The target was a bacterial FAD-binding FR-type domain-containing protein.

Target sequence: MSSAAAAGNPWANPYLIQSATIVEKIREAEDIDTYRLRFVDEQVRRSYRFAAGQFNMVYLFGVGEVAISIVSDPDEPESLDHTIRVVGRVTKAIADLKPGDVLGIRGPFPERSSAQARGTLHEGF

Starting antibody Fv, numbered sequentially along each chain: VH: QVQLVQSGAEVKKPGASVKVSCKASGYTFTKRTINWVRQATGQGLEWMGWISPKRGKTGYAQKFQGRVTMTRNTSISTAYMELSSLRSEDTAVYYCARGYGDSGDSGFGYWGQGTTVTVSS VL: QSVLTQPPSVSAAPGQKVTISCSGSSSNIGEYEVSWYQQLPGTAPKLLIYDDNKRPSGIPDRFSGSKSGTSATLGITGLQTGDEADYYCGTDDDSFITEKVFGGGTKLTVL

The two are predicted to dock like this:
Amino acid sequence: MSSAAAAGNPWANPYLIQSATIVEKIREAEDIDTYRLRFVDEQVRRSYRFAAGQFNMVYLFGVGEVAISIVSDPDEPESLDHTIRVVGRVTKAIADLKPGDVLGIRGPFPERSSAQARGTLHEGF
Amino acid sequence: QVQLVQSGAEVKKPGASVKVSCKASGYTFTKRTINWVRQATGQGLEWMGWISPKRGKTGYAQKFQGRVTMTRNTSISTAYMELSSLRSEDTAVYYCARGYGDSGDSGFGYWGQGTTVTVSS
Amino acid sequence: QSVLTQPPSVSAAPGQKVTISCSGSSSNIGEYEVSWYQQLPGTAPKLLIYDDNKRPSGIPDRFSGSKSGTSATLGITGLQTGDEADYYCGTDDDSFITEKVFGGGTKLTVL
């Protein structure tokens, strides 16, 4: 899972945010929703791969981003799901979104590297 | 009135598993998450994870990933936490907890009475 | 070993004021709301403060919370012998995936 290894791989650059549309928003509890996402760009959607235990940085323009585990089946990578607890400013803003709204996605990242992912946020914005 | 009532104390040998229950009452069980927190003797609080009862979605603390399983039975408003491959350092009081009012999980206002789990060789 | 740092103990006389600090970082206190808990011996924790500075119903106003930058503070005025307890701060931390974290606890002695 090397970001430097694949020329033309849209997931090789950890600073690159990919747009994803919320296809479905499923209420899990009063303070938790699952967001089913679909990347806007077809090539991005077809090339996206992840493994169990990985996470994405889920980004909302003008607000910020949070590290959230990927909860969909890695053997069915066309389906990308994030279950997000409402815990702070960024997740509260995400909870106001509706199906059809767009989120930014950076990743996937190994389960041990969220600090590195955040470091790229400071440098890339 | 919100109440969380837990199962009784457990004594286990290393390598075994333990399953603690938490029966909720006084609110709509499927609307709020249940969080699990443990506390070793003379030590601080340690968050283990949450379960959302409606569809059974979970989120586990990294430390417990692979050893903890959280489940529920919505027909009896009961959440469960199972910890496997027990070691002596898993000796602790295990609590279930729920967020206060409309604060989400930012403050746990309701706690079970605690379940003491002792792992001794 | 706790992500949030609290003094191990504090003490003050009955009737006095005490503060308990909770030091964190931009990945926790700097981003997320802080809660405070009182734990009397042999009992479950009791929520004193949520959302940085709000009190649940039944908590007297001599308990207060505040936050500045990456640090939070619990204030207790009019100390009573019944306030002897362990006190914990809690918040979310996202230095990895988002998890709840607690401070190591502060033992309050009322002398």

All structures and outcomes here came from computational predictions of the interface, not from measurements.

## Variant 1: VH R55N

Arg55 in CDR-H2 lay against target Ile26 and Glu28 and formed a salt bridge with the glutamate. With asparagine in its place, the variant ranked lower than the starting design, so arginine was kept. The antibody could no longer be placed reliably on the target. A shorter, neutral side chain probably lacked the reach and charge that suited this acidic spot.

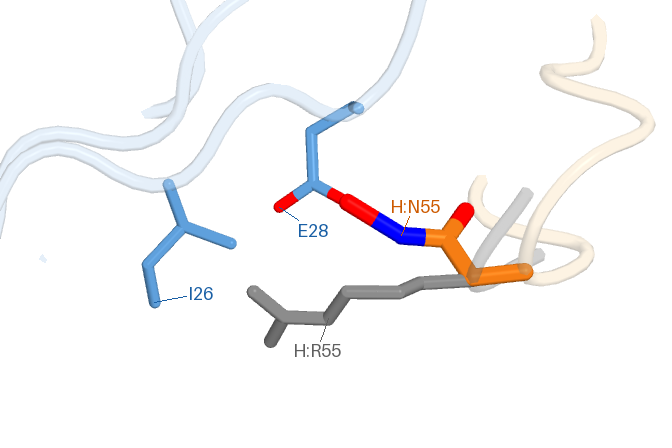
VH R55N beside target Ile26 and Glu28, with the old side chain in gray, the new one in orange and target residues in blue. Dashes in these pictures mark polar contacts in a single prediction; a bond that most other predictions lack is treated as absent in the text.

## Variant 2: VL T98I

Thr98 in CDR-L3 only grazed target Ala67, Arg85 and Val87. Replacing it with isoleucine greatly improved predicted binding, and this became the best design so far.

Ile98 settled against target Val66 and Val87, and VL Phe96 gained contact with target Phe55. Isoleucine keeps threonine's branched shape but is larger and entirely nonpolar, which likely suited the two valines. That apparently outweighed the loss of a salt bridge from VL Asp94 to target Arg118 and of backbone hydrogen bonds from the same loop to target Ser114 and Ala115.

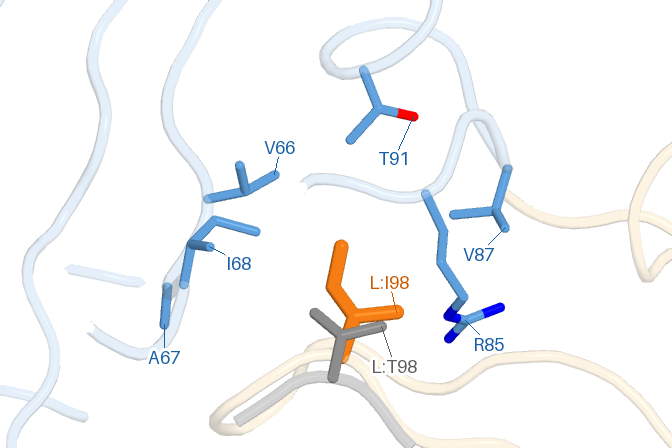
VL T98I among target Val66, Ala67, Ile68, Arg85, Val87 and Thr91.

## Variant 3: VL S95K

Lysine replaced Ser95 in CDR-L3, which now had only glancing contact with target Arg118, Leu121 and His122. Predicted binding was essentially unchanged, and serine stayed. Lys95 made backbone hydrogen bonds with target Ser114 and Arg118, but such bonds at the rim of an interface compete with water and may have added little.

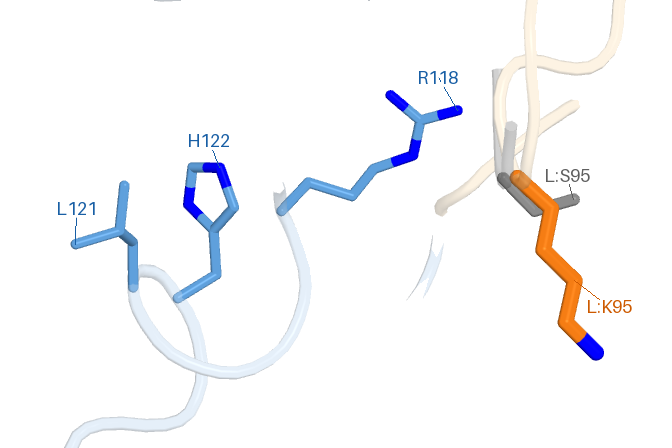
VL S95K near target Arg118, Leu121 and His122.

## Variant 4: VH S52H

Ser52 in CDR-H2 was hydrogen-bonded to the backbone of target Glu28. The histidine variant scored far below the best design so far and was dropped. Its modelled complex was too uncertain for contacts to be read. Since serine sat so close to the target's main chain, there was probably no room for a ring.

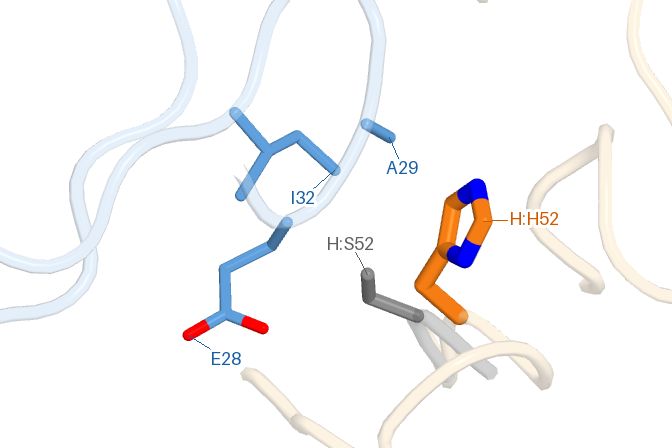
VH S52H beside target Glu28, Ala29 and Ile32.

## Variant 5: VH K57H + VL F96E

VH Lys57 rested against target Glu28, while VL Phe96 lay against target Phe55, Arg112 and Ser113. Changing them to histidine and glutamate, respectively, reduced predicted binding, and neither replacement was kept.

His57 stayed in contact with target Glu28 and hydrogen-bonded to it, though VH Arg55 lost its close packing there. Glu96 only skimmed the target and no longer reached its Phe55. Losing that aromatic contact was a plausible cost, but the two replacements could not be judged separately.

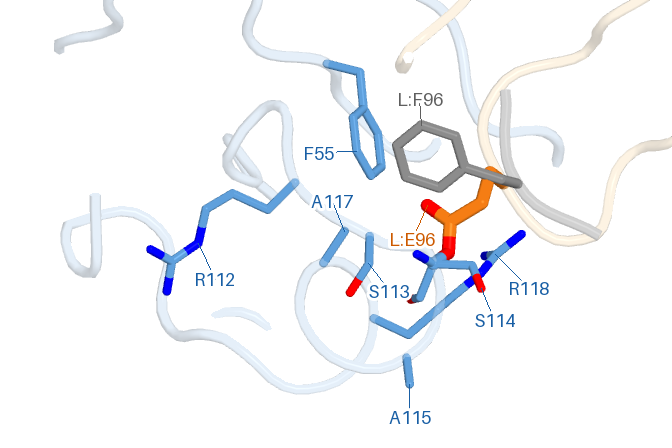
VL F96E with target Phe55, Arg112, Ser113, Ser114 and Arg118.

## Variant 6: VH S52T

Ser52, with its hydrogen bond to the backbone of target Glu28, was this time changed to threonine. The variant ranked higher and became the best design so far. Thr52 fitted against target Glu28, Ala29 and Ile32, although the hydrogen bond was no longer seen. Its extra methyl group probably filled a small gap that could not hold histidine.

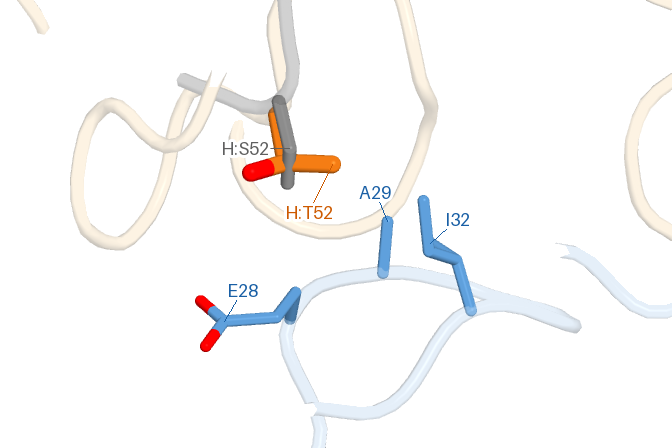
VH S52T beside target Glu28, Ala29 and Ile32.

## Variant 7: VH K54E + VL I98W

VH Lys54 brushed target Arg27 and Glu28, and VL Ile98 was nestled among target Val66, Ile68 and Val87. With glutamate and tryptophan at these positions, the design ranked far worse, and both were discarded.

No dependable binding arrangement emerged. Tryptophan may have been too bulky for the hydrophobic patch, and the new glutamate may have been repelled by target Glu28. Either or both could have been responsible.

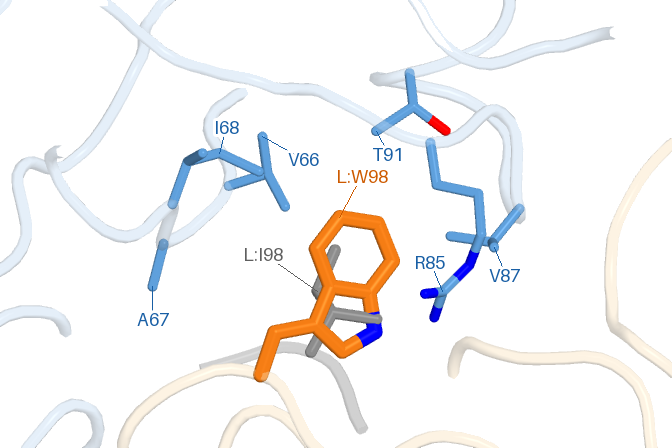
VL I98W among target Val66, Ala67, Ile68, Arg85, Val87 and Thr91.

## Variant 8: VH R32I + VH K57I

Isoleucine replaced both VH Arg32, which lay against target Glu30, and VH Lys57, which lay against target Glu28. The pair scored above the best design so far, and both were carried forward.

VH Ile32 preserved the contact with target Glu30. VH Ile57 still met target Glu28 and also reached Val71 and Thr83, while VH Ser103 gained a hydrogen bond to target Asp31. Neither original residue had formed a salt bridge with its neighbouring glutamate, so their charges may have been dispensable. The wider nonpolar contact at VH 57 was a likely benefit, but neither replacement was tested alone.

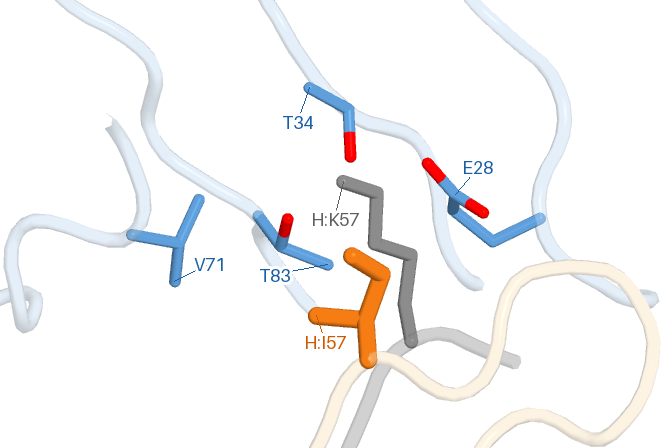
VH K57I with target Glu28, Thr34, Val71 and Thr83.

## Variant 9: VL D92Y + VL I97V

In CDR-L3, Asp92 formed a salt bridge with target Arg85 and touched Val87, while Ile97 leaned on target Phe55 and Ala67. Predicted binding was reduced when they became tyrosine and valine, so the pair was set aside.

Val97 kept the same partners. Tyr92 lay against target Arg85 and Val87 but could not supply the salt bridge. VH Thr33 gained a hydrogen bond and packing with that arginine, whereas VH Trp50 lost contact with it. The links from VH Ser103 to target Asp31 and from VH Asp105 to target Val87 also disappeared. Removing a negative charge beside the arginine seemed the likelier cause, though this variant alone could not establish it.

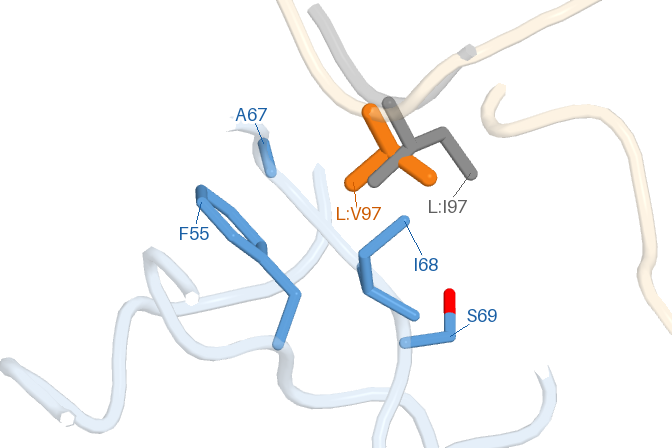
VL I97V beside target Phe55, Ala67, Ile68 and Ser69.

## Variant 10: VL Y32T

Tyr32 in CDR-L1 covered target Val87 and Gly88. Threonine at this position ranked lower, and tyrosine was retained. VL Thr32 reached only the valine. Across the interface, VH Ile32, Trp50 and Ser103 lost their respective contacts with target Glu30, Thr83 and Asp31. A broad ring can lie flat over the backbone that a glycine leaves exposed, and here it may also have steadied the orientation of the whole Fv.

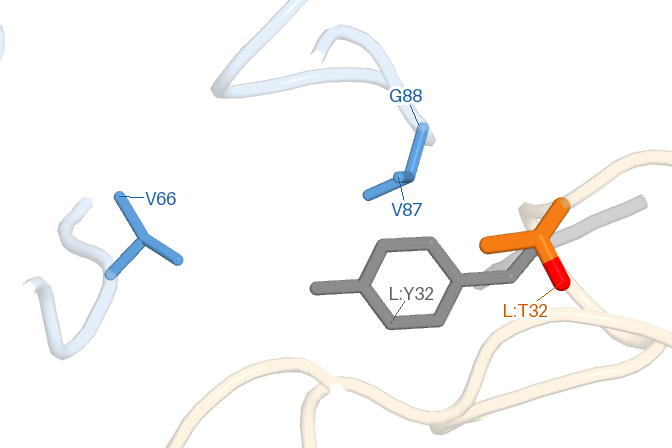
VL Y32T near target Val66, Val87 and Gly88.

## Variant 11: VL Y32G + VL I98L

Glycine replaced VL Tyr32, which spanned target Val87 and Gly88, and leucine replaced VL Ile98, which sat against target Val66 and Ile68. Predicted binding was sharply reduced, and neither was adopted.

Gly32 scarcely reached target Val87. Leu98 met target Ile68 and Val87 and made a backbone hydrogen bond with Arg85, but lost Val66. VH Trp50 came away from target Ile32 and Arg85, as did VH Ile32 from target Glu30. Given variant 10, removing the ring probably contributed, while the effect of leucine's different branching remained unresolved.

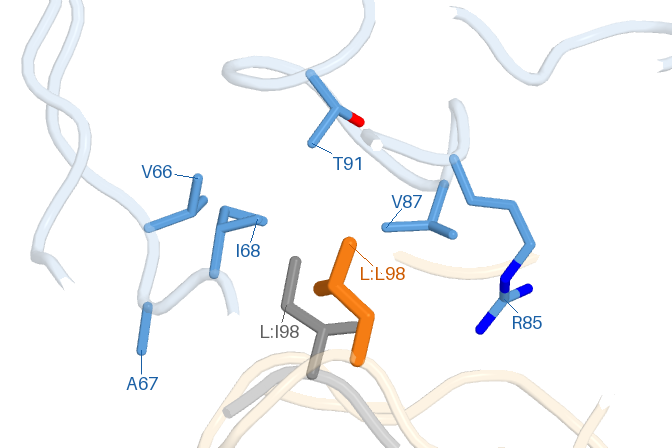
VL I98L among target Val66, Ala67, Ile68, Arg85, Val87 and Thr91.

## Variant 12: VH G104D

Gly104 in CDR-H3 made a backbone hydrogen bond to target Asp31. The aspartate variant scored below the best design so far and was not kept. Asp104 lacked that bond and made only faint contact with target Glu30, Asp31 and Arg85, and VH Asp105 lost its packing against the arginine. An added carboxylate was probably unwelcome beside the target's two acidic residues, and the loop may also have needed glycine's flexibility.

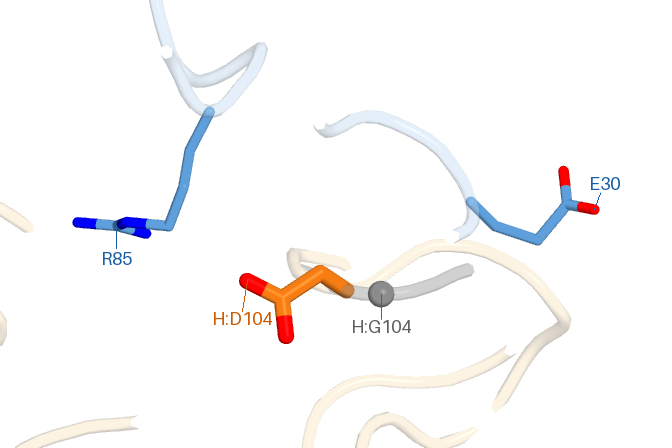
VH G104D near target Glu30 and Arg85.

## Variant 13: VH R55N + VH G104H

VH Arg55 touched target Ile26 and formed a salt bridge with Glu28, although it also sat near the positive charge of target Arg36. VH Gly104 held its backbone hydrogen bond to target Asp31. Asparagine and histidine at these positions ranked far lower, and both were dropped.

Asn55 contacted target Glu28 and hydrogen-bonded to it, but the salt bridge and the Ile26 contact were gone. His104 preserved the backbone bond, yet VH Ser103 lost its hydrogen bond to target Asp31, and VH Ile32 and Asp105 lost packing with target Glu30 and Arg85, respectively. R55N had ranked lower alone in variant 1, so it probably contributed again. Histidine may have added to the cost by crowding CDR-H3.

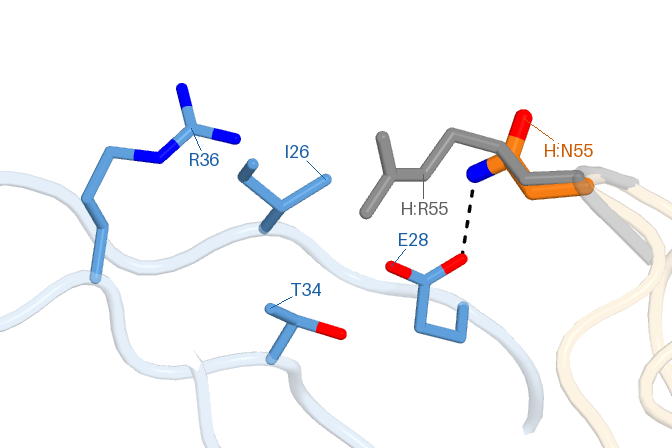
VH R55N with target Ile26, Glu28, Thr34 and Arg36.

## Variant 14: VL I97V

VL Ile97, in contact with target Phe55 and Ala67, was shortened to valine. The variant ranked about level with the best design so far, and isoleucine stayed. Val97 kept both contacts, and VL Phe96 gained one with target Glu111. This tolerance pointed to D92Y as the likely source of the decline in variant 9.

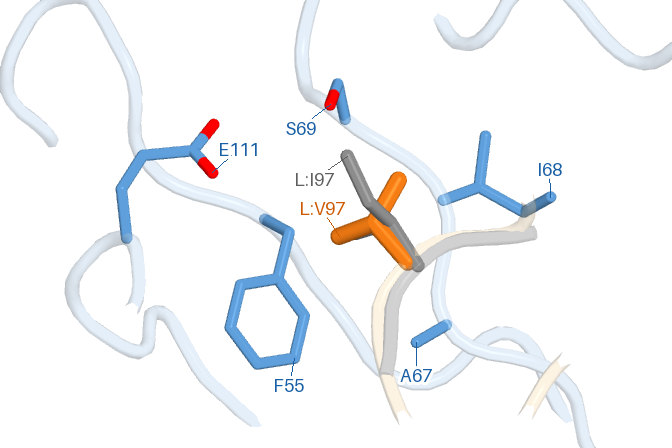
VL I97V beside target Phe55, Ala67, Ile68, Ser69 and Glu111.

## The best design overall

Variant 8, carrying VH R32I + VH S52T + VH K57I + VL T98I, was the best design overall. It ranked far higher than the starting design, and its interface was predicted with confidence.

Final sequence: VH: QVQLVQSGAEVKKPGASVKVSCKASGYTFTKITINWVRQATGQGLEWMGWITPKRGITGYAQKFQGRVTMTRNTSISTAYMELSSLRSEDTAVYYCARGYGDSGDSGFGYWGQGTTVTVSS VL: QSVLTQPPSVSAAPGQKVTISCSGSSSNIGEYEVSWYQQLPGTAPKLLIYDDNKRPSGIPDRFSGSKSGTSATLGITGLQTGDEADYYCGTDDDSFIIEKVFGGGTKLTVL

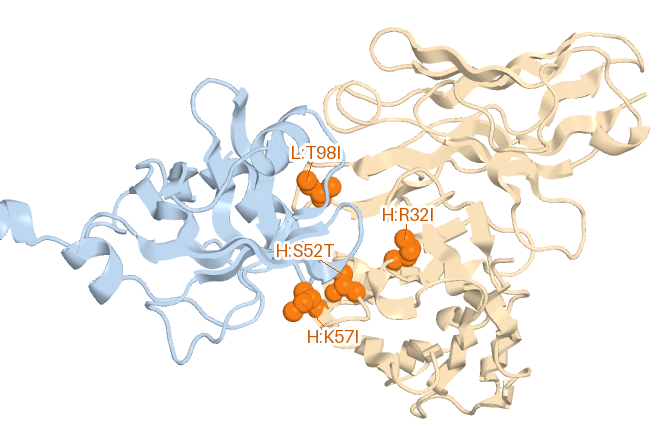
The whole final complex, with the target in pale blue, the antibody in pale orange and side chains that differ from the start as orange spheres.

## What the predictions favored

The largest predicted gain came from isoleucine at VL 98, facing the hydrophobic patch of target Val66, Ile68 and Val87. Around it, the predictions favored tyrosine at VL 32 over target Val87 and Gly88, either isoleucine or valine at VL 97, and probably phenylalanine at VL 96 against target Phe55. In VH, they favored a compact threonine at 52, beside the untested Trp50, and isoleucines at 32 and 57 as a pair.

Charge appeared most useful where it formed a salt bridge, as from VH Arg55 to target Glu28 and from VL Asp92 to target Arg85. VH Asp105, VL Glu31 and VL Glu33 also paired with target Arg85, Arg89 and Lys92, respectively, but were never varied.

The predictions argued against a ring at VH 52, a short neutral residue at VH 55, a small residue at VL 32, and giving up glycine at VH 104 or, probably, the acid at VL 92. Tryptophan or leucine at VL 98 and glutamate at VH 54 or VL 96 were also suspect, though each appeared only alongside another replacement.